Scientist: The target is an Activator of Hsp90 ATPase 1 family protein: MSAAVMVGITLDVEPEEAFRLFTEEVDVWWQRGPKFRFRPRAHGTMKFEPGEGGRLVEIYDEAKGDLYEVGRILVWEPGHRLVFEWRGPNFREGQVTEVELKFKAVDAGTRITLEHRGWETLPQDHPARHGLSDRAFLTMQGGWWEEQLVAMRGKVGREGR

The starting design is a 63-residue minibinder: MSEKEKKVRVRLEKGDESIEKTVTLEKLRRLLGSENVDDFVKIVIDEDGDITAKIRVKSFDDI

Folding the sequences together gives this model.
């Protein structure tokens, strides 16, 4: 595995709470609009189905089963590690990336690292690459995750629990 | 095995000082998960092992 982007952030909560915030509160912090959501004209709800074999989804009509499946959960270790598959819009069969989060206790709270890898499964002319070089594309993906993680940190202290 | 042997070039910054160093990918992951790195780190790793982002560290020791 060689094509990846890695992002780090520190939250001022314990690792199990950081894991809970990332997963159970995903709809709260995952930003809206066409940059971040999977059907921007449909007002959906983001959800992690807990446990290995669950999914990360955006739900638009639960009764009709109308949802977008982002990917399946491969590792679910509260307070330690979360791994899930990621299929963005226009991904075809065989095109899948992986997002891995690690949670480590540090003096200031929890150090979260996020690695999004497997981008080599997308051909160079794939629409998701926007015609960018590998480095420019991966830099853009890092910025995308940075914006999301900063939004999450901004929500932690104001929302309480 | 091959991941432990893969080397990447990183640019490390501490205040006004900057050095470039070659480390294993495994060591890079340990560094990014440590308290030696600032709150926000953005790393891009291409298939050739190049790094296009800088890493701010508190110390160059043990890297």
């Amino acid at each position: 595995m060689s094509a990846a982007v890695m992002v780090g952030i520190t939250l001022d909560v314990e690792p199990e709470e950081a894991f809970r915030l990332f997963t159970e509160e995903v709809d709260v912090w995952w930003q809206r609009g066409p940059k971040f959501r999977f059907r921007p004209r449909a007002h959906g709800t983001m959800k992690f189905e807990p446990g290995e074999g669950g999914r990360l989804v955006e739900i638009y009509d639960e009764a009709k089963g109308d949802l977008y499946e982002v990917g399946r959960i491969l590792v679910w270790e509260p307070g330690h590690r979360l791994v899930f598959e990621w299929r963005g819009p226009n991904f075809r069969e065989g095109q899948v990336t992986e997002v891995e989060l690690k949670f480590k206790a540090v003096d200031a709270g929890t150090r979260i690292t996020l690695e999004h890898r497997g981008w080599e499964t997308l051909p160079q002319d794939h629409p998701a690459r926007h015609g960018l070089s590998d480095r420019a594309f991966l830099t853009m993906q890092g910025g995308w995750w940075e914006e999301q993680l900063v939004a999450m940190r901004g929500k932690v202290g104001r929302e309480g629990r | 095995m091959s991941e432990k042997e893969k080397k990447v070039r990183v640019r490390l910054e501490k205040g006004d000082e900057s050095i470039e160093k070659t480390v294993t990918l495994e060591k890079l992951r340990r560094l990014l998960g440590s308290e030696n790195v600032d709150d926000f780190v953005k790393i891009v790793i291409d298939e050739d092992g190049d790094i296009t982002a800088k890493i701010r560290v508190k110390s160059f020791d043990d890297i």

Where do they meet?

Colleague: The binder's third strand pairs with the target strand spanning A3 to T10. Beside it, a helical target surface presents R135, L138, T139, E146 and R153, while target D107 and R111 lie near the binder's first helix and following loop. All structures and binding effects here are computed estimates that experiments would need to confirm.

Scientist: What does E35->D do in that loop?

Colleague: Predicted binding is essentially unchanged. The shorter acid still touches target V106 but loses a hydrogen bond to the backbone of D107, which seems dispensable.

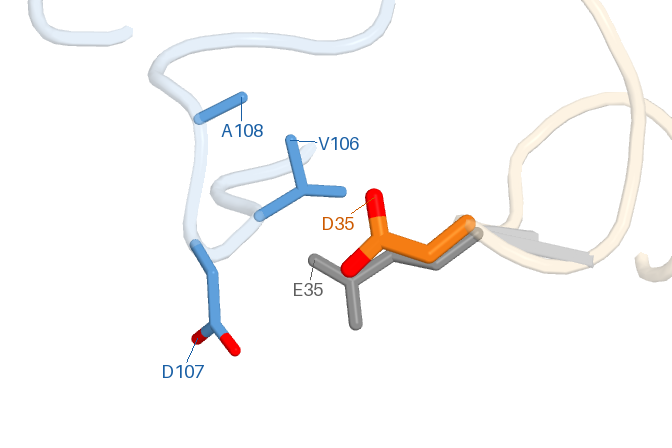
E35->D near target V106, D107 and A108, with the old side chain gray, the new one orange and target residues blue. The close-ups each come from a single predicted structure, whose polar contacts are dashed; some don't hold up in repeat predictions, and the text doesn't count them.

Scientist: And D39->I, in the third strand?

Colleague: Predicted binding is greatly improved. Aspartate formed backbone hydrogen bonds with target I9 and R111 and a salt bridge with R153. Isoleucine instead rests against I9 and E146, and the pose shifts: binder D38 takes over the salt bridge, F40 pairs with target G8, and K42 with M6. The strand apparently slips by one residue, giving the hydrophobic side chain a suitable berth. This variant becomes the parent.

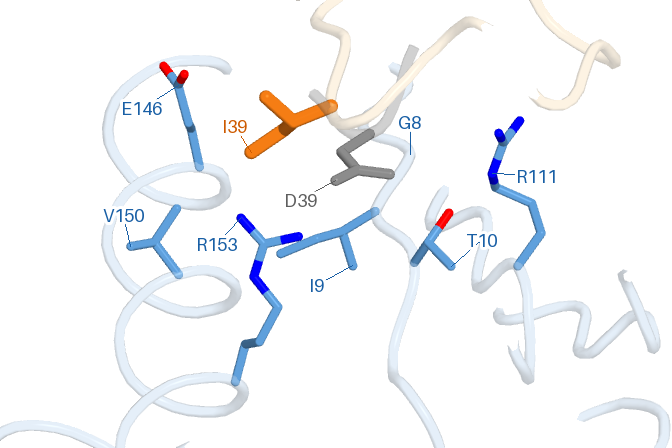
D39->I with target I9, R111, E146 and R153.

Scientist: How about D38->A + F40->L?

Colleague: The calculation strongly disfavors it. In the parent, D38 bridges to target R153 and F40 lies across M6, V7 and G8. The variant has no reliable placement, so neither new contacts nor individual effects can be read.

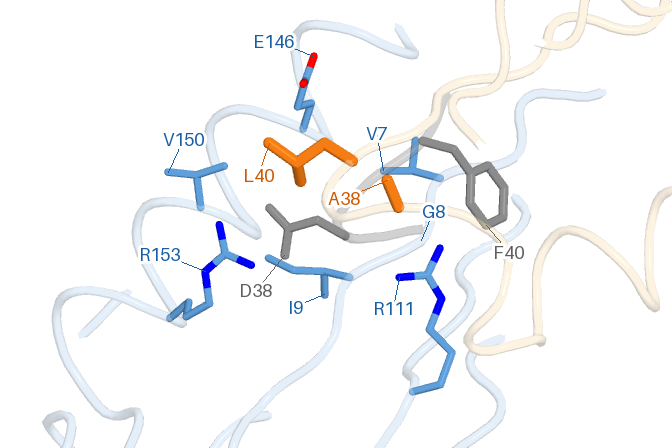
D38->A + F40->L with target V7, G8 and R153.

Scientist: What about E35->Y + D38->W?

Colleague: That is a much poorer predicted binder. Tyrosine meets target A108 instead of V106 and D107. Tryptophan touches R153 but cannot pair with its charge, and hydrogen bonds from binder S34 and V37 to target R111 vanish. The lost salt bridge may matter, though either replacement could be responsible.

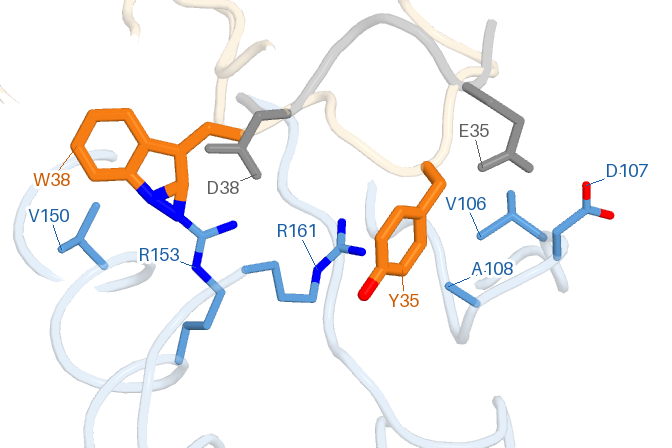
E35->Y + D38->W with target D107, A108 and R153.

Scientist: Further along the chain, K42->Y + D46->T?

Colleague: Predicted binding is sharply reduced. Tyrosine keeps lysine's contacts with target M6. Threonine, in the next loop, loses backbone pairing with target S2 but bonds to M1. These modest differences do not explain so large a drop.

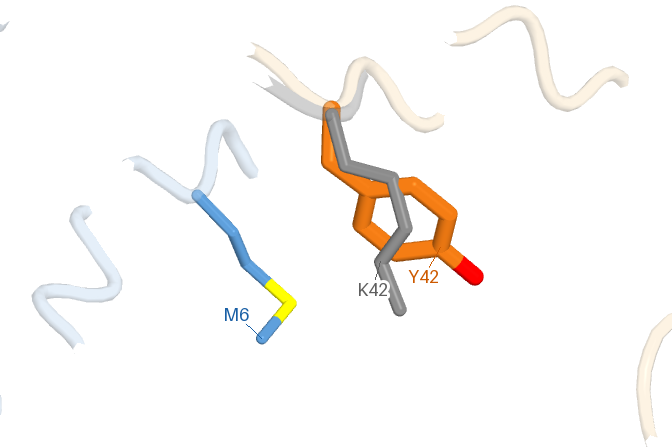
K42->Y beside target M6.

Scientist: And K42->A + T52->S?

Colleague: The pair is predicted to diminish binding. Alanine keeps the backbone pairing with target M6 but no longer leans against it. On the fourth strand, serine only grazes target R135, which threonine touched and hydrogen-bonded. Either loss could contribute.

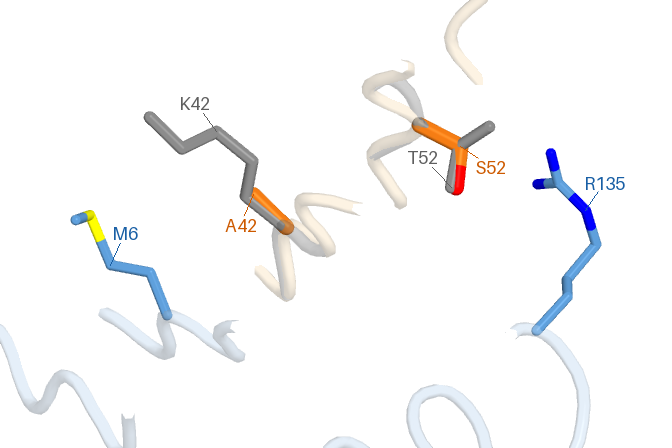
K42->A + T52->S with target M6 and R135.

Scientist: How does E35->D fare in the current parent?

Colleague: Expected affinity is about the same. Aspartate gives up contact with target V106 and the bond to D107, while staying near that residue's like charge. Those contacts appear to contribute little.

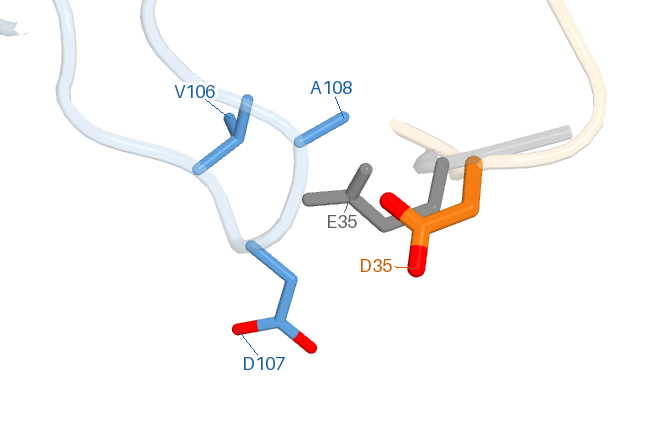
E35->D near target V106, D107 and A108.

Scientist: What happens with I45->D + D46->L?

Colleague: Predicted binding holds level. Position 45 trades its fit against target D134, R135 and L138 for a salt bridge with R135, close to the like-charged D134. Leucine loses the S2 pairing but reaches target A3, E120 and D134. Gains and losses may cancel.

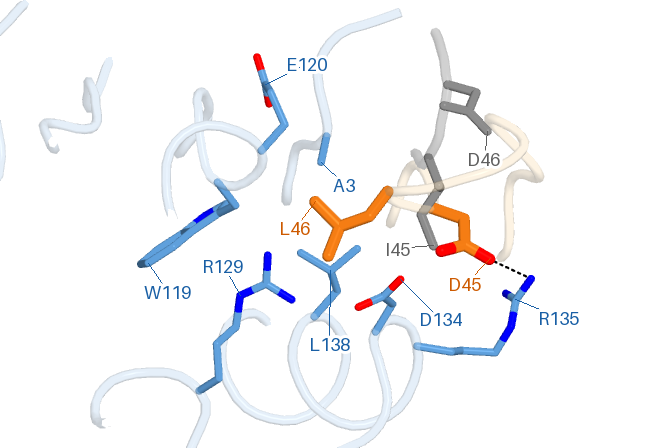
I45->D + D46->L with target A3, E120, D134, R135 and L138.

Scientist: And G33->Q + E47->Q?

Colleague: The calculation is indifferent. Position 33, ending the first helix, only brushes target R111 either way. Loop position 47 loses a backbone hydrogen bond to target S2 and finds no lasting partner. Both look peripheral.

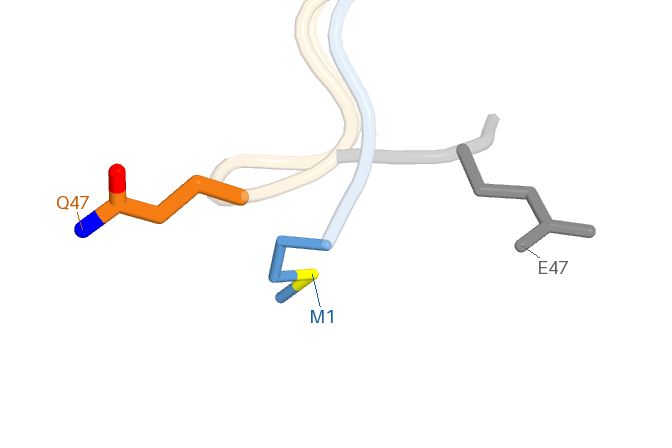
E47->Q near target M1, with the old binder laid onto the new pose.

Scientist: On the fourth strand, D50->W + T52->Q?

Colleague: This is expected to enhance affinity. Tryptophan replaces a salt bridge to target R135 with close contact, and aromatic rings generally sit well against arginine. The longer glutamine hydrogen-bonds to target T139 instead of R135. Binder D46 also gains contacts with target S2. The credit cannot be divided, and both replacements enter the parent.

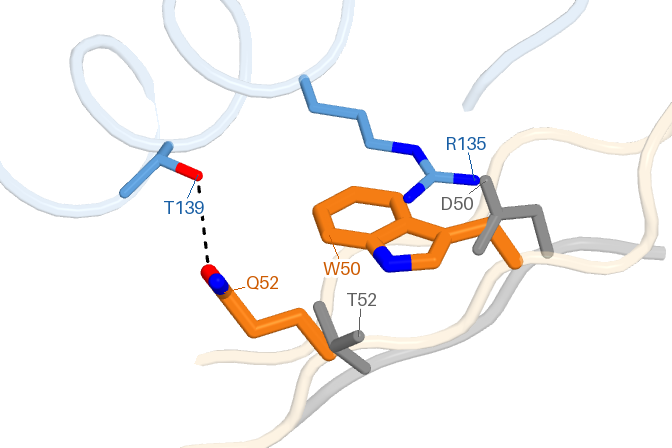
D50->W + T52->Q with target R135 and T139.

Scientist: What about V41->R + I45->T?

Colleague: It is a poorer predicted binder. Arginine gains a salt bridge with target E146 but loses valine's contact with V7. Threonine scarcely reaches the target, where isoleucine nestled against D134, R135 and L138. The new charge pair seemingly fails to repay the lost packing.

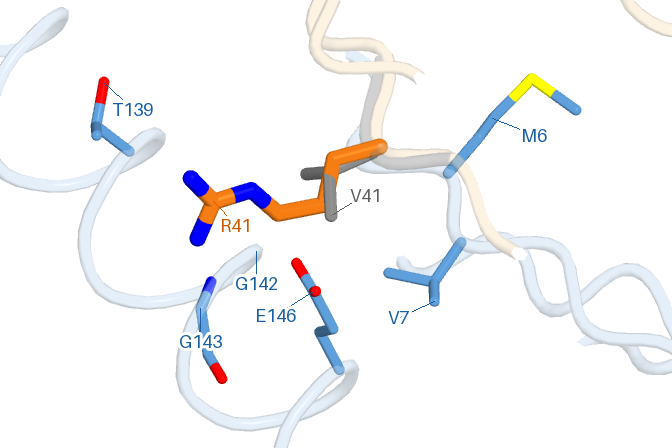
V41->R with target V7, G142, G143 and E146.

Scientist: And V37->Q + D38->E?

Colleague: Predicted binding falls steeply. Loop position 37 loses its backbone hydrogen bond to target R111. Glutamate keeps the charge but not the R153 salt bridge, and several more distant hydrogen bonds disappear. Geometry may matter as much as charge here, though the replacements are not separated.

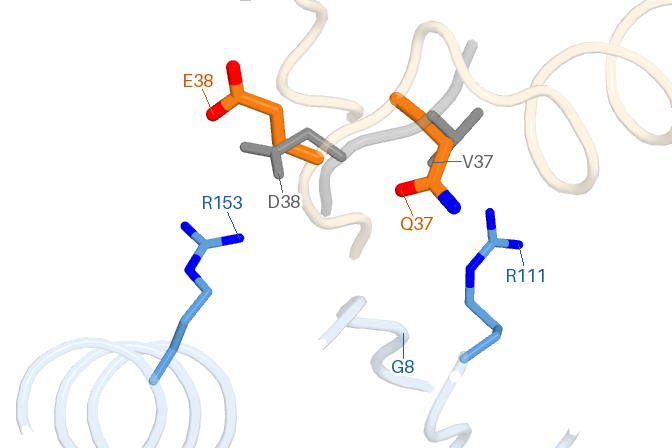
V37->Q + D38->E with target G8, R111 and R153.

Scientist: What does I45->V do alone?

Colleague: The calculation disfavors it. One carbon shorter, valine hardly reaches target D134, R135 and L138, and hydrogen bonds to target S2 and T139 are lost too. Position 45 apparently needs to engage this helix, through packing or perhaps the salt bridge aspartate offered.

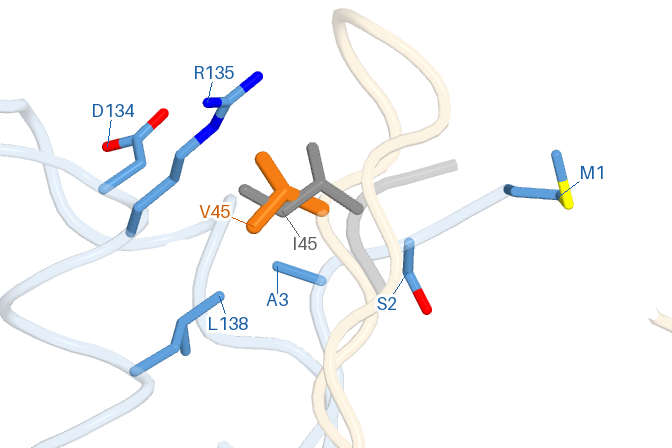
I45->V with target D134, R135 and L138.

Scientist: How about F40->G + K42->M?

Colleague: The pair is predicted to diminish binding severely. Both keep their backbone pairing, and methionine touches target M6 as lysine did. Glycine, however, leaves no side chain over M6, V7 and G8, and generally weakens strands. Binder R29 and L32 gain contact with M6, evidently without compensating.

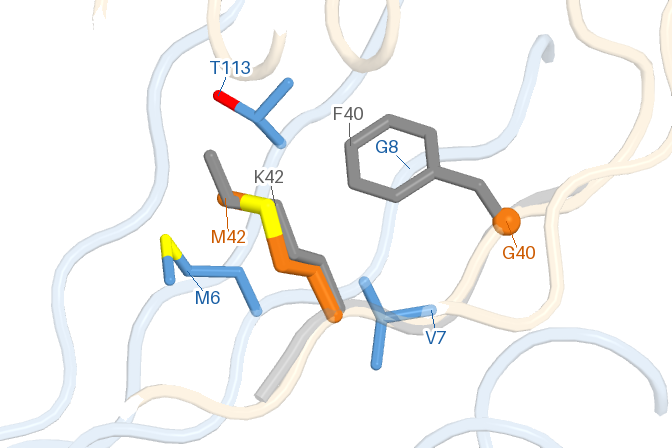
F40->G + K42->M with target M6, V7 and G8.

Scientist: And K42->M by itself?

Colleague: Predicted binding is practically unchanged. Methionine preserves both contacts with target M6, so lysine's charge seems unnecessary. That points to F40->G as the main cause of the previous drop.

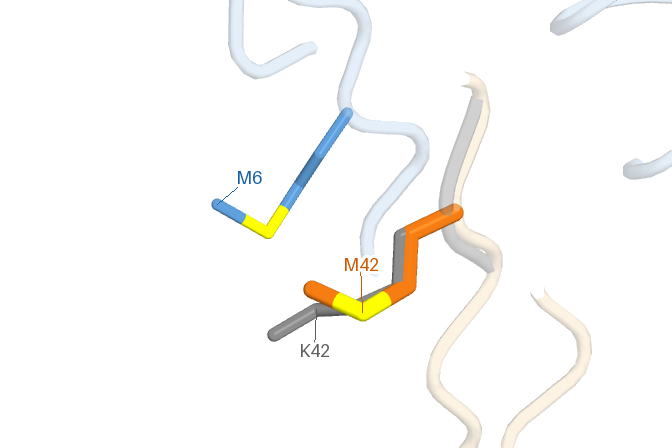
K42->M beside target M6.

Scientist: What about D46->P?

Colleague: It is neither a better nor a poorer predicted binder. Proline gives up aspartate's hydrogen bonds to target S2 but lies along M1, S2 and A3, which may make up for them.

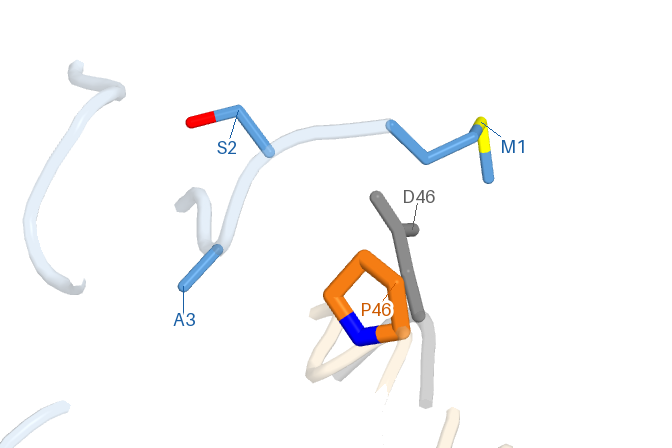
D46->P with target M1, S2 and A3.

Scientist: And I43->V, in the third strand?

Colleague: Expected affinity hardly moves. Valine loses contact with target T139 but keeps L138, which appears sufficient.

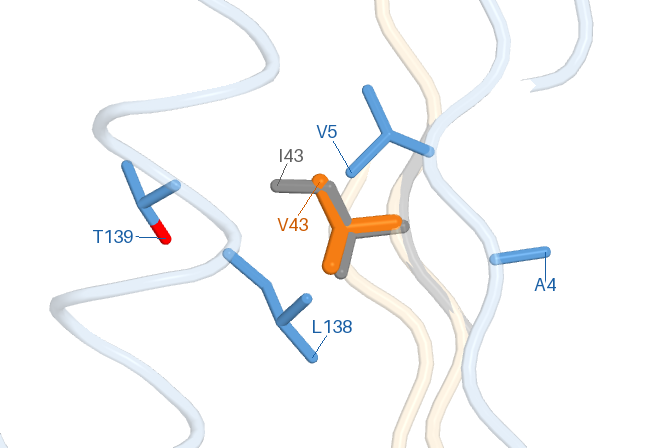
I43->V with target L138 and T139.

Scientist: What does F40->M do?

Colleague: Predicted binding is reduced. Methionine retains the backbone bond to target G8 and contact with M6, but no longer covers V7 and G8. A broad, flat ring probably suits the surface over a glycine better than a flexible chain does.

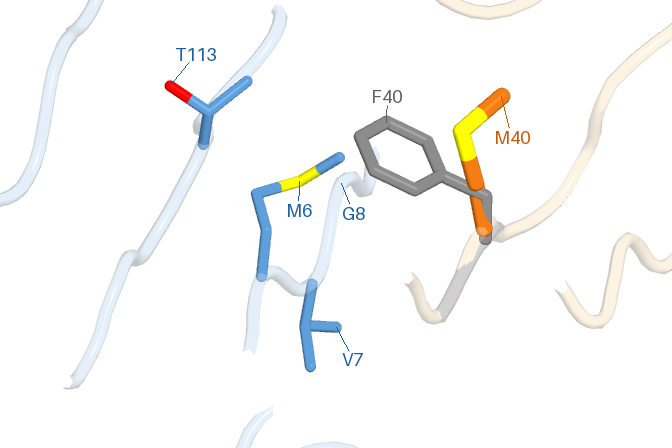
F40->M with target M6, V7, G8 and T113.

Scientist: Which design comes out best overall?

Colleague: The one carrying D39->I + D50->W + T52->Q. It is a far better predicted binder than the start, with a confidently modelled interface: MSEKEKKVRVRLEKGDESIEKTVTLEKLRRLLGSENVDIFVKIVIDEDGWIQAKIRVKSFDDI

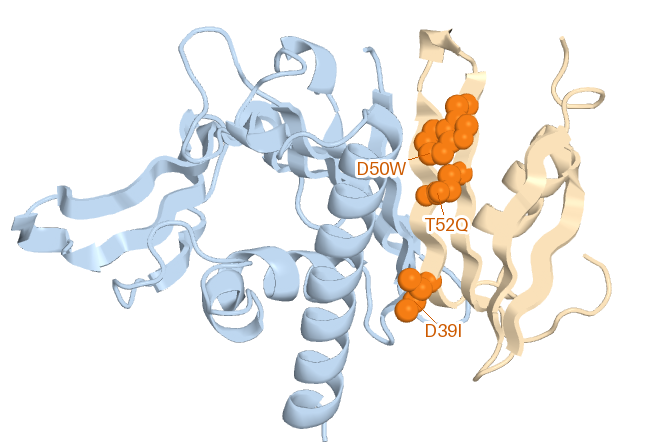
The final complex, with the target pale blue, the binder pale orange and side chains that differ from the start as orange spheres.

Scientist: So what does this target want from a binder?

Colleague: The predictions favor a strand whose positions 40, 42, 44 and 46 pair with target G8, M6, A4 and S2. They favor phenylalanine over that strand at 40, and a long, unbranched side chain at 42. Facing the target's helical surface, they favor hydrophobic I39, V41, isoleucine or valine at 43, and isoleucine rather than valine at 45. Around this core, the preferred arrangement has D38 bridging to target R153, the preceding loop bonding to R111, and W50 with Q52 meeting R135 and T139.

Positions 33, 35 and 47 tolerate the polar replacements tried, and 46 accepts proline. The predictions argue against giving up the ring at 40 or shrinking 45 without a compensating contact. Replacing D38 also looks risky, since every variant doing so is strongly disfavored, although each carries a second replacement.